# Nanobody Variants Against a PepSY Domain-Containing Protein

The target was a PepSY domain-containing protein from *Marinomonas*.

Target sequence: MYLAKTLCTLILILSAAQAYAECPDWDARAAADKAAEKYVSGKIFKRGMVLKKHLPSKRKEVASYIYVKADDLYYTVYALINSKCNAQIIKRTNGKH

Starting nanobody (numbered sequentially along the chain): EVQLVESGGGLVQPGGSLRLSCAASGFTTNIVSTAWYRQAPGKGRELVAGITDNGFTDYADSVKGRFTISRDNAKNTLYLQMNSLRPEDTAVYYCAALSDDGSSGQYVRHWGQGTLVTVSS

Computed backbone of the complex, before any changes:
Amino acid sequence: MYLAKTLCTLILILSAAQAYAECPDWDARAAADKAAEKYVSGKIFKRGMVLKKHLPSKRKEVASYIYVKADDLYYTVYALINSKCNAQIIKRTNGKH
Amino acid sequence: EVQLVESGGGLVQPGGSLRLSCAASGFTTNIVSTAWYRQAPGKGRELVAGITDNGFTDYADSVKGRFTISRDNAKNTLYLQMNSLRPEDTAVYYCAALSDDGSSGQYVRHWGQGTLVTVSS
């Protein structure tokens, strides 16, 4: 009886932790866009797009769309967003008109 | 750190209106995005509306034209104006925020405790 109650409590805690661990797409896009703006010293001109969700890690690849006024060029910047919404820049394209 | 407290939920008849508020305490100028989510019984938590620090907004298709998200930066408060409410809008509504922790690429996600909205005759 005590062991069964403890197991049920652990299952509920684990379920809540798993739900809490994913970075929702809304936040993943915001995190990526902010990291990309800093990386190329530009401003987004449209919201970034989630391209891929990795399982089981729930890491997300996001493309951010940045205009750099100093260059008068448009860049696509790719970032990997982990389940805590932390962004790591992967790569960027060459600038385009 | 940042704490989010929702208010304004309650019981309302179909066709009615409610305004939800989300007050941030410990709020800094580092919030990069905010949003309202909702969770109906037996369903997952879904995005209702979001607003970024630079003003981009997004809405679930089911609420477009009826709900409006806004922020008052002076009061550190997020709002959701809900008009033309329907029974299918019944849910617990959660305020959420993503804050910058001062490091490049590092963020912290915050949730409020939720406020119940019931739309029923």
């Amino acid at each position: 009886m005590y062991l069964a109650k403890t197991l049920c409590t652990l299952i509920l805690i684990l379920s809540a932790a798993q739900a809490y661990a994913e970075c929702p797409d809304w936040d993943a896009r915001a995190a990526a866009d902010k990291a990309a703006e800093k990386y190329v010293s530009g401003k987004i001109f449209k919201r970034g797009m989630v391209l891929k969700k990795h399982l089981p890690s729930k890491r997300k690849e996001v493309a951010s769309y940045i205009y750099v006024k100093a260059d008068d060029l448009y860049y696509t910047v790719y970032a990997l967003i982990n389940s805590k919404c932390n962004a790591q820049i992967i790569k960027r394209t060459n600038g385009k008109h | 750190e940042v704490q989010l407290v929702e208010s304004g939920g309650g019981l309302v008849q179909p066709g009615g209106s409610l305004r939800l508020s989300c007050a941030a305490s410990g709020f800094t100028t580092n919030i990069v995005s905010t949003a309202w989510y909702r969770q109906a019984p037996g369903k997952g938590r879904e995005l209702v509306a979001g607003i970024t620090d630079n003003g981009f907004t997004d809405y679930a298709d089911s609420v477009k034209g009826r709900f409006t998200i806004s922020r008052d930066n002076a009061k550190n408060t997020l709002y959701l104006q809900m008009n033309s409410l329907r029974p299918e809008d019944t849910a617990v509504y959660y305020c959420a925020a993503l804050s910058d922790d001062g490091s490049s690429g590092q963020y912290v996600r915050h949730w409020g405790q939720g406020t119940l909205v019931t739309v029923s005759s």

All structures and binding effects described here were predicted computationally, and none was measured.

## 1. Phe56 to Val

Editing binder Phe56 to Val in CDR2 looked, in the prediction, like a step backward. The phenyl ring had rested against target Ile44 and Arg47, whereas valine reached only Arg47, and binder Ala35 also lost contact with target Trp26. Valine was probably too short to cover this target loop. The starting design remained the template for further edits.

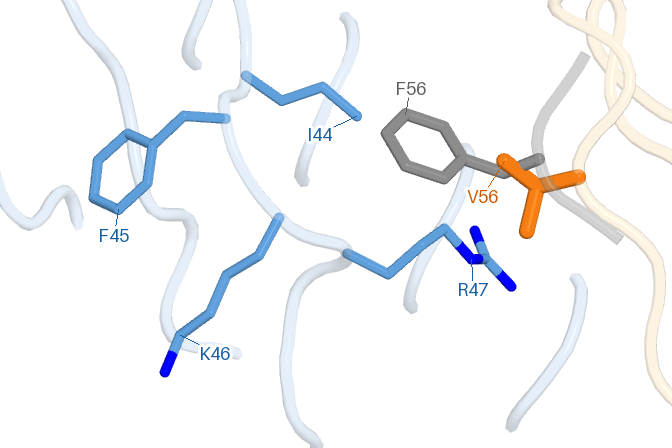
Phe56 to Val, with the old side chain in gray, the new one in orange and target Ile44 through Arg47 in blue. In every panel, a dashed line is a polar contact in that particular model; only those that persist from model to model count as bonds in the text.

## 2. Ser104 to Pro and Gln106 to Arg

As a result of editing Ser104 to Pro and Gln106 to Arg in CDR3, predicted affinity rose. Proline gave up serine's marginal contact with target Lys38, and arginine only grazed target Asn86, against which glutamine had packed. The gains lay elsewhere: binder Tyr107 formed a hydrogen bond to the backbone of target Ala35, and binder Arg109 met target Cys85. The pair may have settled the loop into a better conformation, though neither edit could be credited alone. This variant became the template.

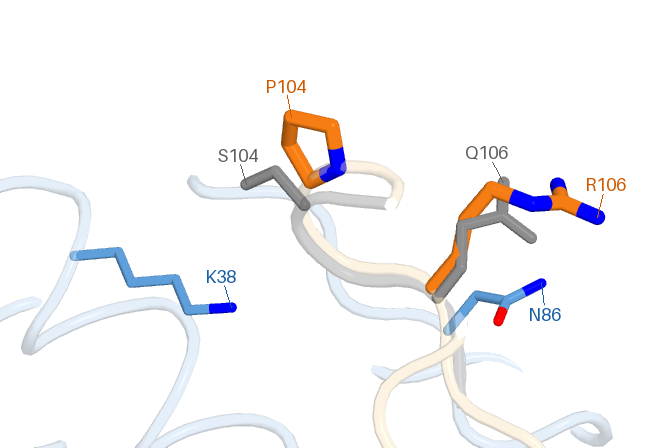
Ser104 to Pro and Gln106 to Arg, with target Lys38 and Asn86.

## 3. Arg109 to Thr

The binder with Arg109 to Thr in CDR3 was expected to bind far less tightly than the template. Arginine had lain along target Pro24, Asp27 and Cys85, forming a salt bridge with Asp27 and a hydrogen bond to the Glu22 backbone. The variant could not be placed reliably on the target, so it was only an inference that threonine was too small for this patch.

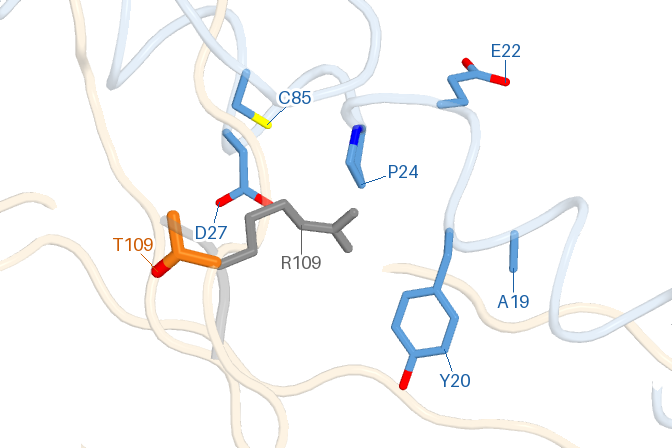
Arg109 to Thr, overlaid on the template's pose, with target Glu22, Pro24, Asp27 and Cys85.

## 4. Phe56 to Tyr and Asp58 to Met

The CDR2 variant combining Phe56 to Tyr and Asp58 to Met appeared to be a large setback for modelled binding. In the template, Phe56 covered target Ile44, Lys46 and Arg47, while Asp58 touched target Trp26 and paired with target Arg29. Methionine could not supply that charge, but no dependable complex emerged, and the effects of the edits could not be separated.

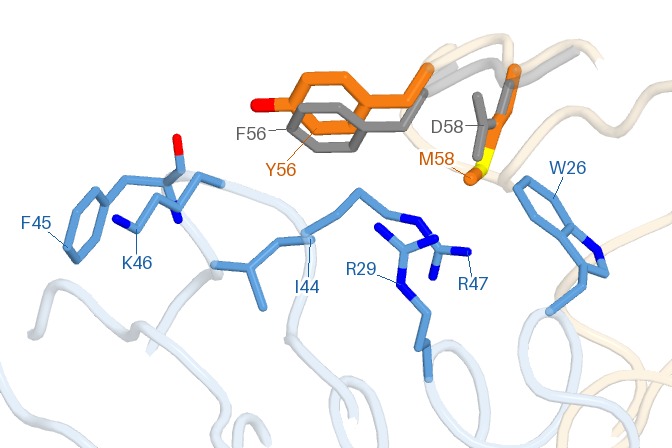
Phe56 to Tyr and Asp58 to Met, overlaid on the template's pose, with target Trp26, Arg29 and Ile44 through Arg47.

## 5. Thr52 to Phe

With Thr52 to Phe in CDR2, computed affinity fell. Threonine had contacted target Trp26 and Arg47; the ring kept Trp26 but exchanged Arg47 for Arg29 and Ala30. Binder Thr57 and Asp58 picked up polar contacts with target Arg47, yet CDR3 lost the Asp100 salt bridge to target Lys38 and the Tyr107 hydrogen bond to target Ala35. The added bulk seemed to disturb distant parts of the interface.

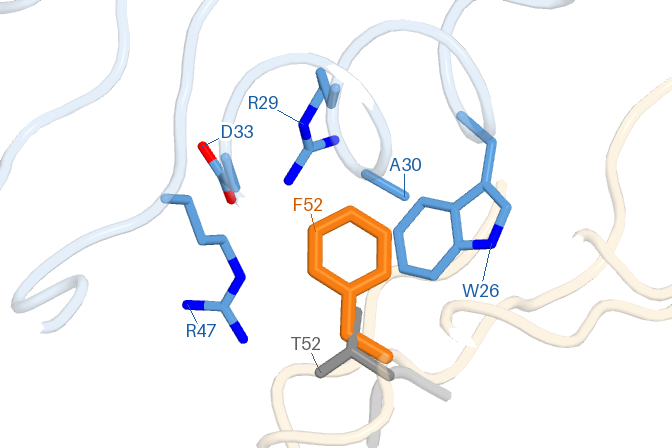
Thr52 to Phe, with target Trp26, Arg29, Ala30 and Arg47.

## 6. Ile51 to Leu

The binder carrying Ile51 to Leu in CDR2 was predicted to bind about as well as the template. Both isomers merely brushed target Trp26, which probably left little to gain or lose. Hydrogen bonds appeared between CDR1 and target Trp26 and Asp27, while the salt bridge to target Lys38 disappeared. The edit was not retained.

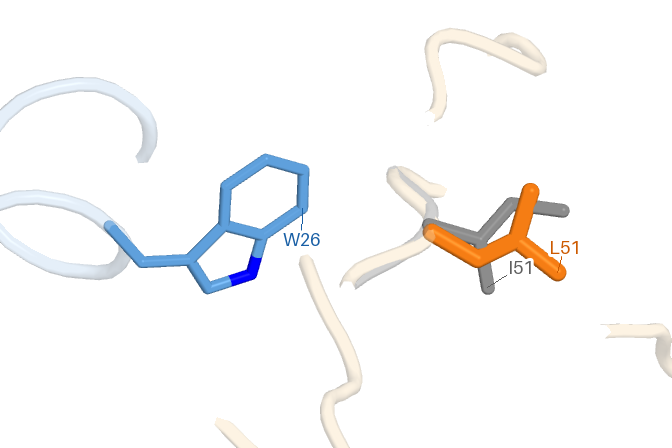
Ile51 to Leu, with target Trp26.

## 7. Arg106 to Ser and Arg109 to Thr

Pairing Arg106 to Ser with Arg109 to Thr in CDR3 looked like a loss in predicted binding. Ser106 hydrogen-bonded to target Asn86 and Thr109 to target Asp27, but the broad contact of Arg109 with target Pro24, Asp27 and Cys85 was gone. So were the salt bridge to target Lys38 and the bonds from binder Tyr107 to the target helix. The new polar contacts apparently did not compensate, although the penalty was milder than with Thr109 alone.

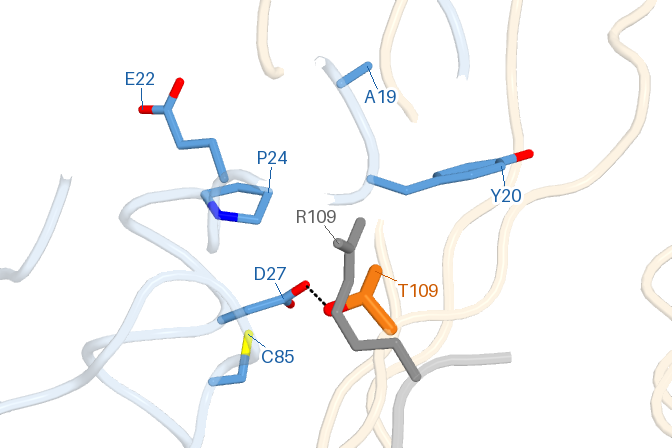
Arg109 to Thr, with target Glu22, Pro24, Asp27 and Cys85.

## 8. Ser33 to Phe

Editing Ser33 to Phe in CDR1 lowered the expected affinity. Serine had touched only target Trp26, and the ring extended to Asp27 and Ala30 as well. However, binder Phe56, Leu98 and Arg109 lost their respective contacts with target Lys46, Asp27 and Cys85. The larger side chain may have gained its surface at the expense of established packing.

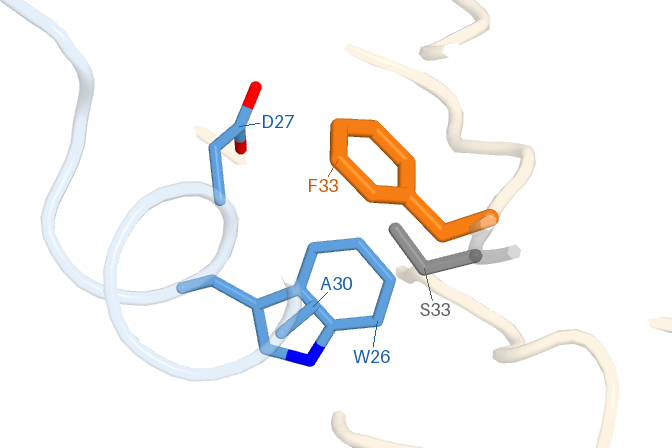
Ser33 to Phe, with target Trp26, Asp27 and Ala30.

## 9. Asp58 to Trp

The binder with Asp58 to Trp in CDR2 was predicted to bind much more weakly than the template. Aspartate had sat against target Trp26 and offered a negative charge to target Arg29. No trustworthy arrangement was found for the variant, but a bulky, neutral indole plausibly suited neither the space nor the nearby positive charge.

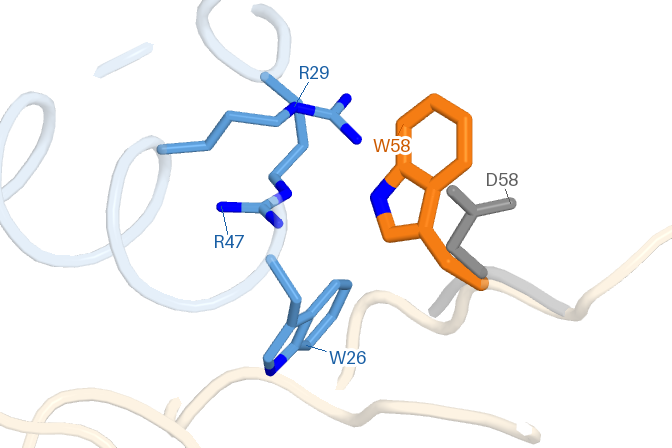
Asp58 to Trp, overlaid on the template's pose, with target Trp26, Arg29 and Arg47.

## 10. Arg106 to Lys

The CDR3 edit Arg106 to Lys looked essentially neutral in the prediction. Lysine kept the positive charge and lay more closely against target Asn86. Binder Val32 gained contact with target Ala30, while binder Asp100 lost its salt bridge to target Lys38. These small changes appeared to cancel, and the template kept arginine.

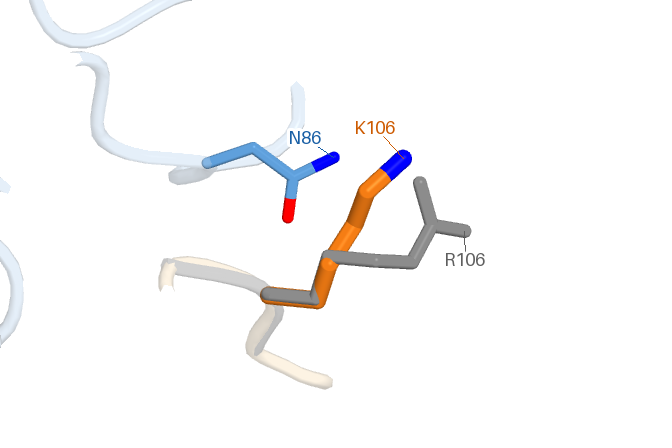
Arg106 to Lys, with target Asn86.

## 11. Ala35 to Tyr and Arg106 to Tyr

As a result of Ala35 to Tyr in CDR1 and Arg106 to Tyr in CDR3, modelled affinity dropped sharply. Tyr35 kept alanine's contact with target Trp26 and added a hydrogen bond to target Asp27, while Tyr106 leaned on target Asn86. Yet binder Ser33 and Thr52 came away from Trp26, and binder Phe56 from target Lys46. Crowding around Trp26 was a plausible cause, although neither edit was tested alone.

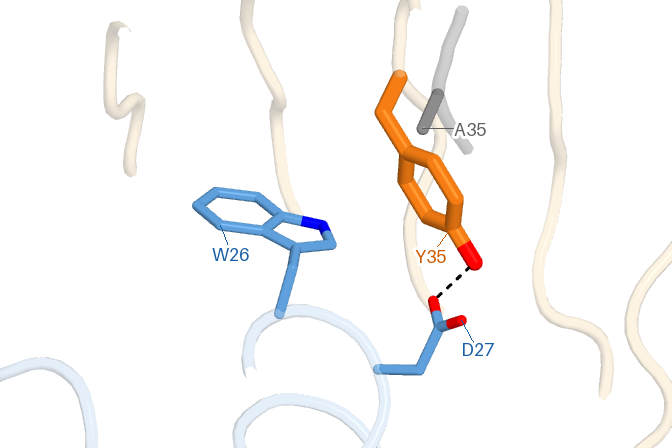
Binder Ala35 to Tyr, with target Trp26 and Asp27.

## 12. Gly50 to Met

The binder bearing Gly50 to Met in CDR2 was expected to hold the target far less tightly than the template. Glycine had scarcely met target Trp26. Methionine pressed against it, but the binder shifted, separating its Ser33 and Thr52 from Trp26 and its Phe56 from target Lys46. Glycine's value probably lay in the room it left for the indole.

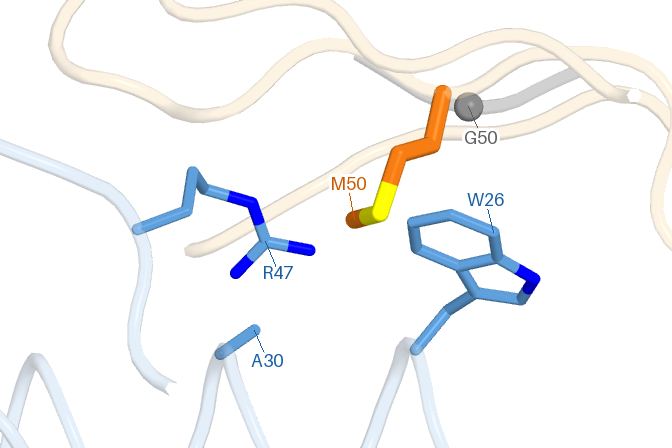
Gly50 to Met, with target Trp26, Ala30 and Arg47.

## 13. Gly50 to Arg

At the same position, Gly50 to Arg looked like a major step backward in computed binding. No reliable complex was obtained, so new contacts could not be assigned. Arginine presumably intruded on the space beside target Trp26, and its charge may also have been unfavorable near target Arg29 and Arg47.

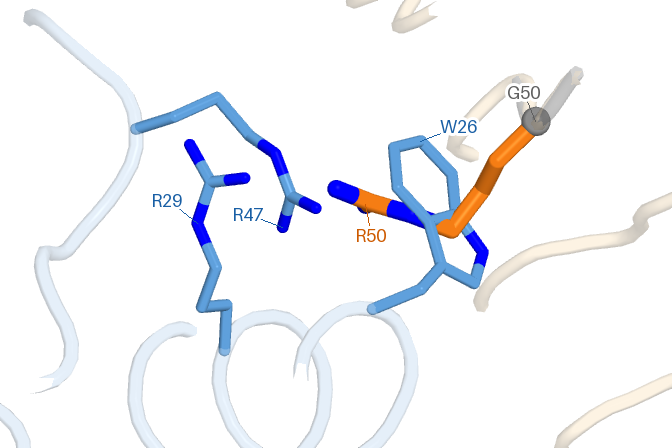
Gly50 to Arg, overlaid on the template's pose, with target Trp26, Arg29 and Arg47.

## 14. Asp100 to Asn and Gly105 to Pro

With Asp100 to Asn and Gly105 to Pro in CDR3, predicted affinity declined. Neutral asparagine lost aspartate's salt bridge to target Lys38. Proline, which has no amide hydrogen, touched target Ala87 but no longer made glycine's main-chain hydrogen bond to it. Either loss could have accounted for the result.

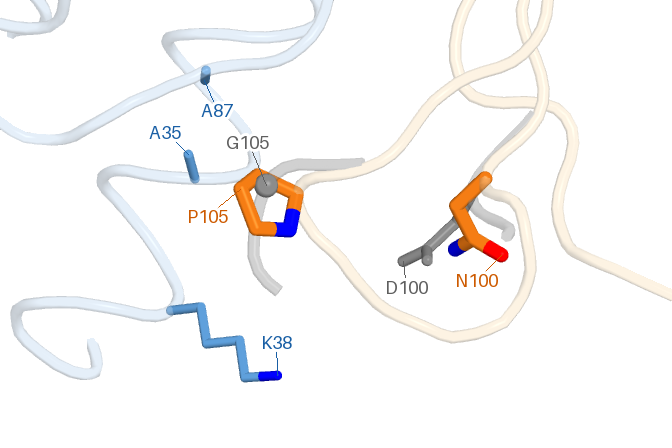
Asp100 to Asn and Gly105 to Pro, with target Ala35, Lys38 and Ala87.

## 15. Gly50 to Leu and Phe56 to Tyr

The binder with Gly50 to Leu and Phe56 to Tyr in CDR2 was predicted to bind far more weakly than the template. Its position on the target was uncertain. Filling the space beside target Trp26 might have sufficed, as the other Gly50 edits suggested, so the effect of adding a hydroxyl near target Ile44, Lys46 and Arg47 remained unresolved.

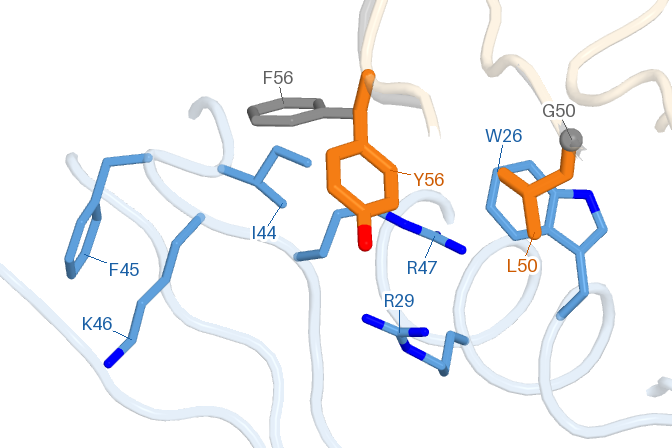
Gly50 to Leu and Phe56 to Tyr, overlaid on the template's pose, with target Trp26, Arg29 and Ile44 through Arg47.

## 16. Tyr107 to His

Editing Tyr107 to His in CDR3 appeared to make little difference to modelled binding. Tyrosine had lain against target Ala31 and Lys34 and hydrogen-bonded to the target backbone at Ala31 and Ala35. Histidine gave up those bonds and the Lys34 contact, but gained packing and a hydrogen bond at target Cys85. The main-chain bond to target Asn86 persisted. The exchange seemed even, and the template was unchanged.

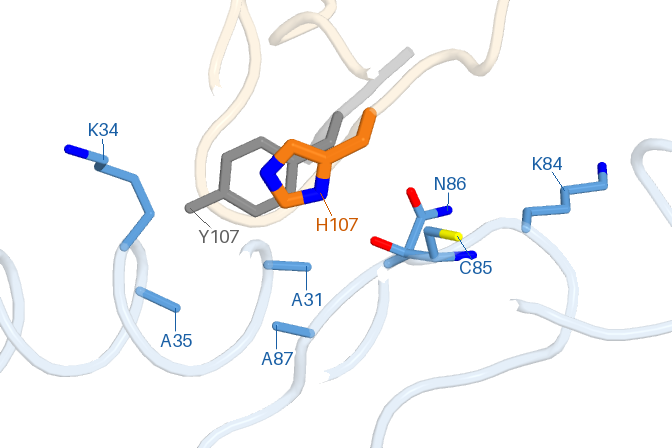
Tyr107 to His, with target Ala31, Lys34, Ala35, Cys85 and Asn86.

## 17. Tyr107 to Phe

As a result of Tyr107 to Phe, the binder gained predicted affinity. The ring still rested on target Ala31 and Lys34, and the main chain still bonded to target Asn86; only the hydroxyl's bonds to the helix were lost. Those bonds may not have repaid the cost of removing the hydroxyl from water, whereas phenylalanine preserved the packing without that cost. This variant became the template.

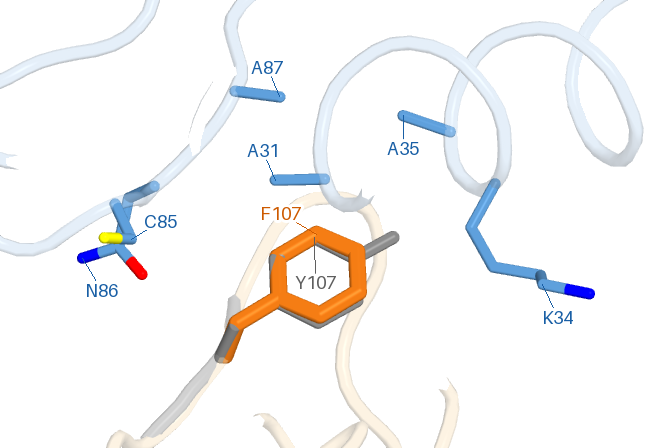
Tyr107 to Phe, with target Ala31, Lys34, Ala35 and Asn86.

## 18. Arg109 to Leu

The binder with Arg109 to Leu in CDR3 was expected to bind more tightly than the template. In this template, arginine lay against target Pro24, Asp27 and Cys85 without its earlier polar bonds, and leucine covered the same residues. Elsewhere, binder Ser33 exchanged packing for a hydrogen bond with target Trp26, binder Ala35 left Trp26, and binder Asp58 lost its salt bridge to target Arg29. Together with the threonine variants, this suggested that position 109 needed sufficient nonpolar surface more than a charge. The edit was kept.

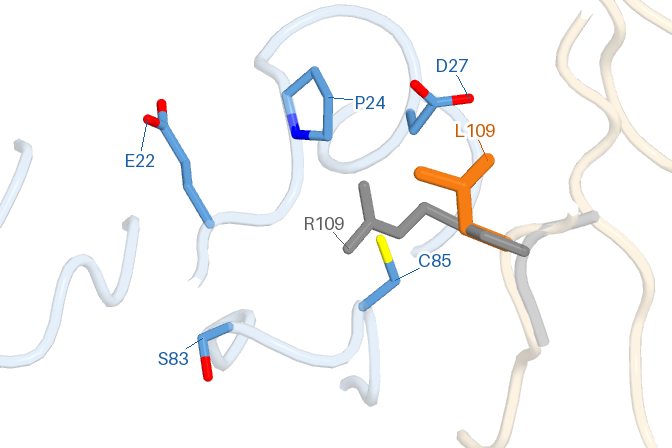
Arg109 to Leu, with target Pro24, Asp27 and Cys85.

## The final design and the target's preferences

The best design carried Ser104 to Pro, Gln106 to Arg, Tyr107 to Phe and Arg109 to Leu, all in CDR3. It was predicted to bind far better than the starting nanobody, and its interface was modelled with confidence.

Final sequence: EVQLVESGGGLVQPGGSLRLSCAASGFTTNIVSTAWYRQAPGKGRELVAGITDNGFTDYADSVKGRFTISRDNAKNTLYLQMNSLRPEDTAVYYCAALSDDGSPGRFVLHWGQGTLVTVSS

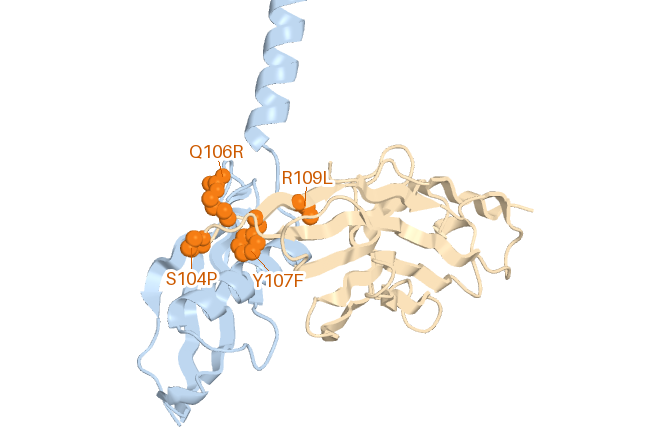
The final complex, with the target in pale blue, the binder in pale orange and side chains that differ from the start as orange spheres.

The predictions favored a binder that surrounded target Trp26 without crowding it. Binder Ser33, Leu47, Thr52 and Asp58 contacted that residue, and Gly50 appeared to leave it room. Variants with larger side chains at binder positions 33, 35, 50, 52 or 58 all fared worse, even when they added contacts. Nearby, phenylalanine was preferred to valine at position 56 for covering target Ile44, Lys46 and Arg47. Binder Asp53 and Tyr37, neither of them edited, supplied polar partners for target Lys34 and Asp27, respectively.

In CDR3, the predictions favored nonpolar side chains against the target helix and Cys85: phenylalanine at 107 and leucine at 109, alongside the unchanged Leu98. Main-chain hydrogen bonds from binder Gly105 and Phe107 held the target strand at Ala87 and Asn86. Pro104 and Arg106 were favored as a pair, with lysine serving about equally at 106. The changes to avoid, by these predictions, were a short polar residue at 109, the combined loss of the Asp100 charge and the Gly105 backbone bond, and above all added bulk around target Trp26.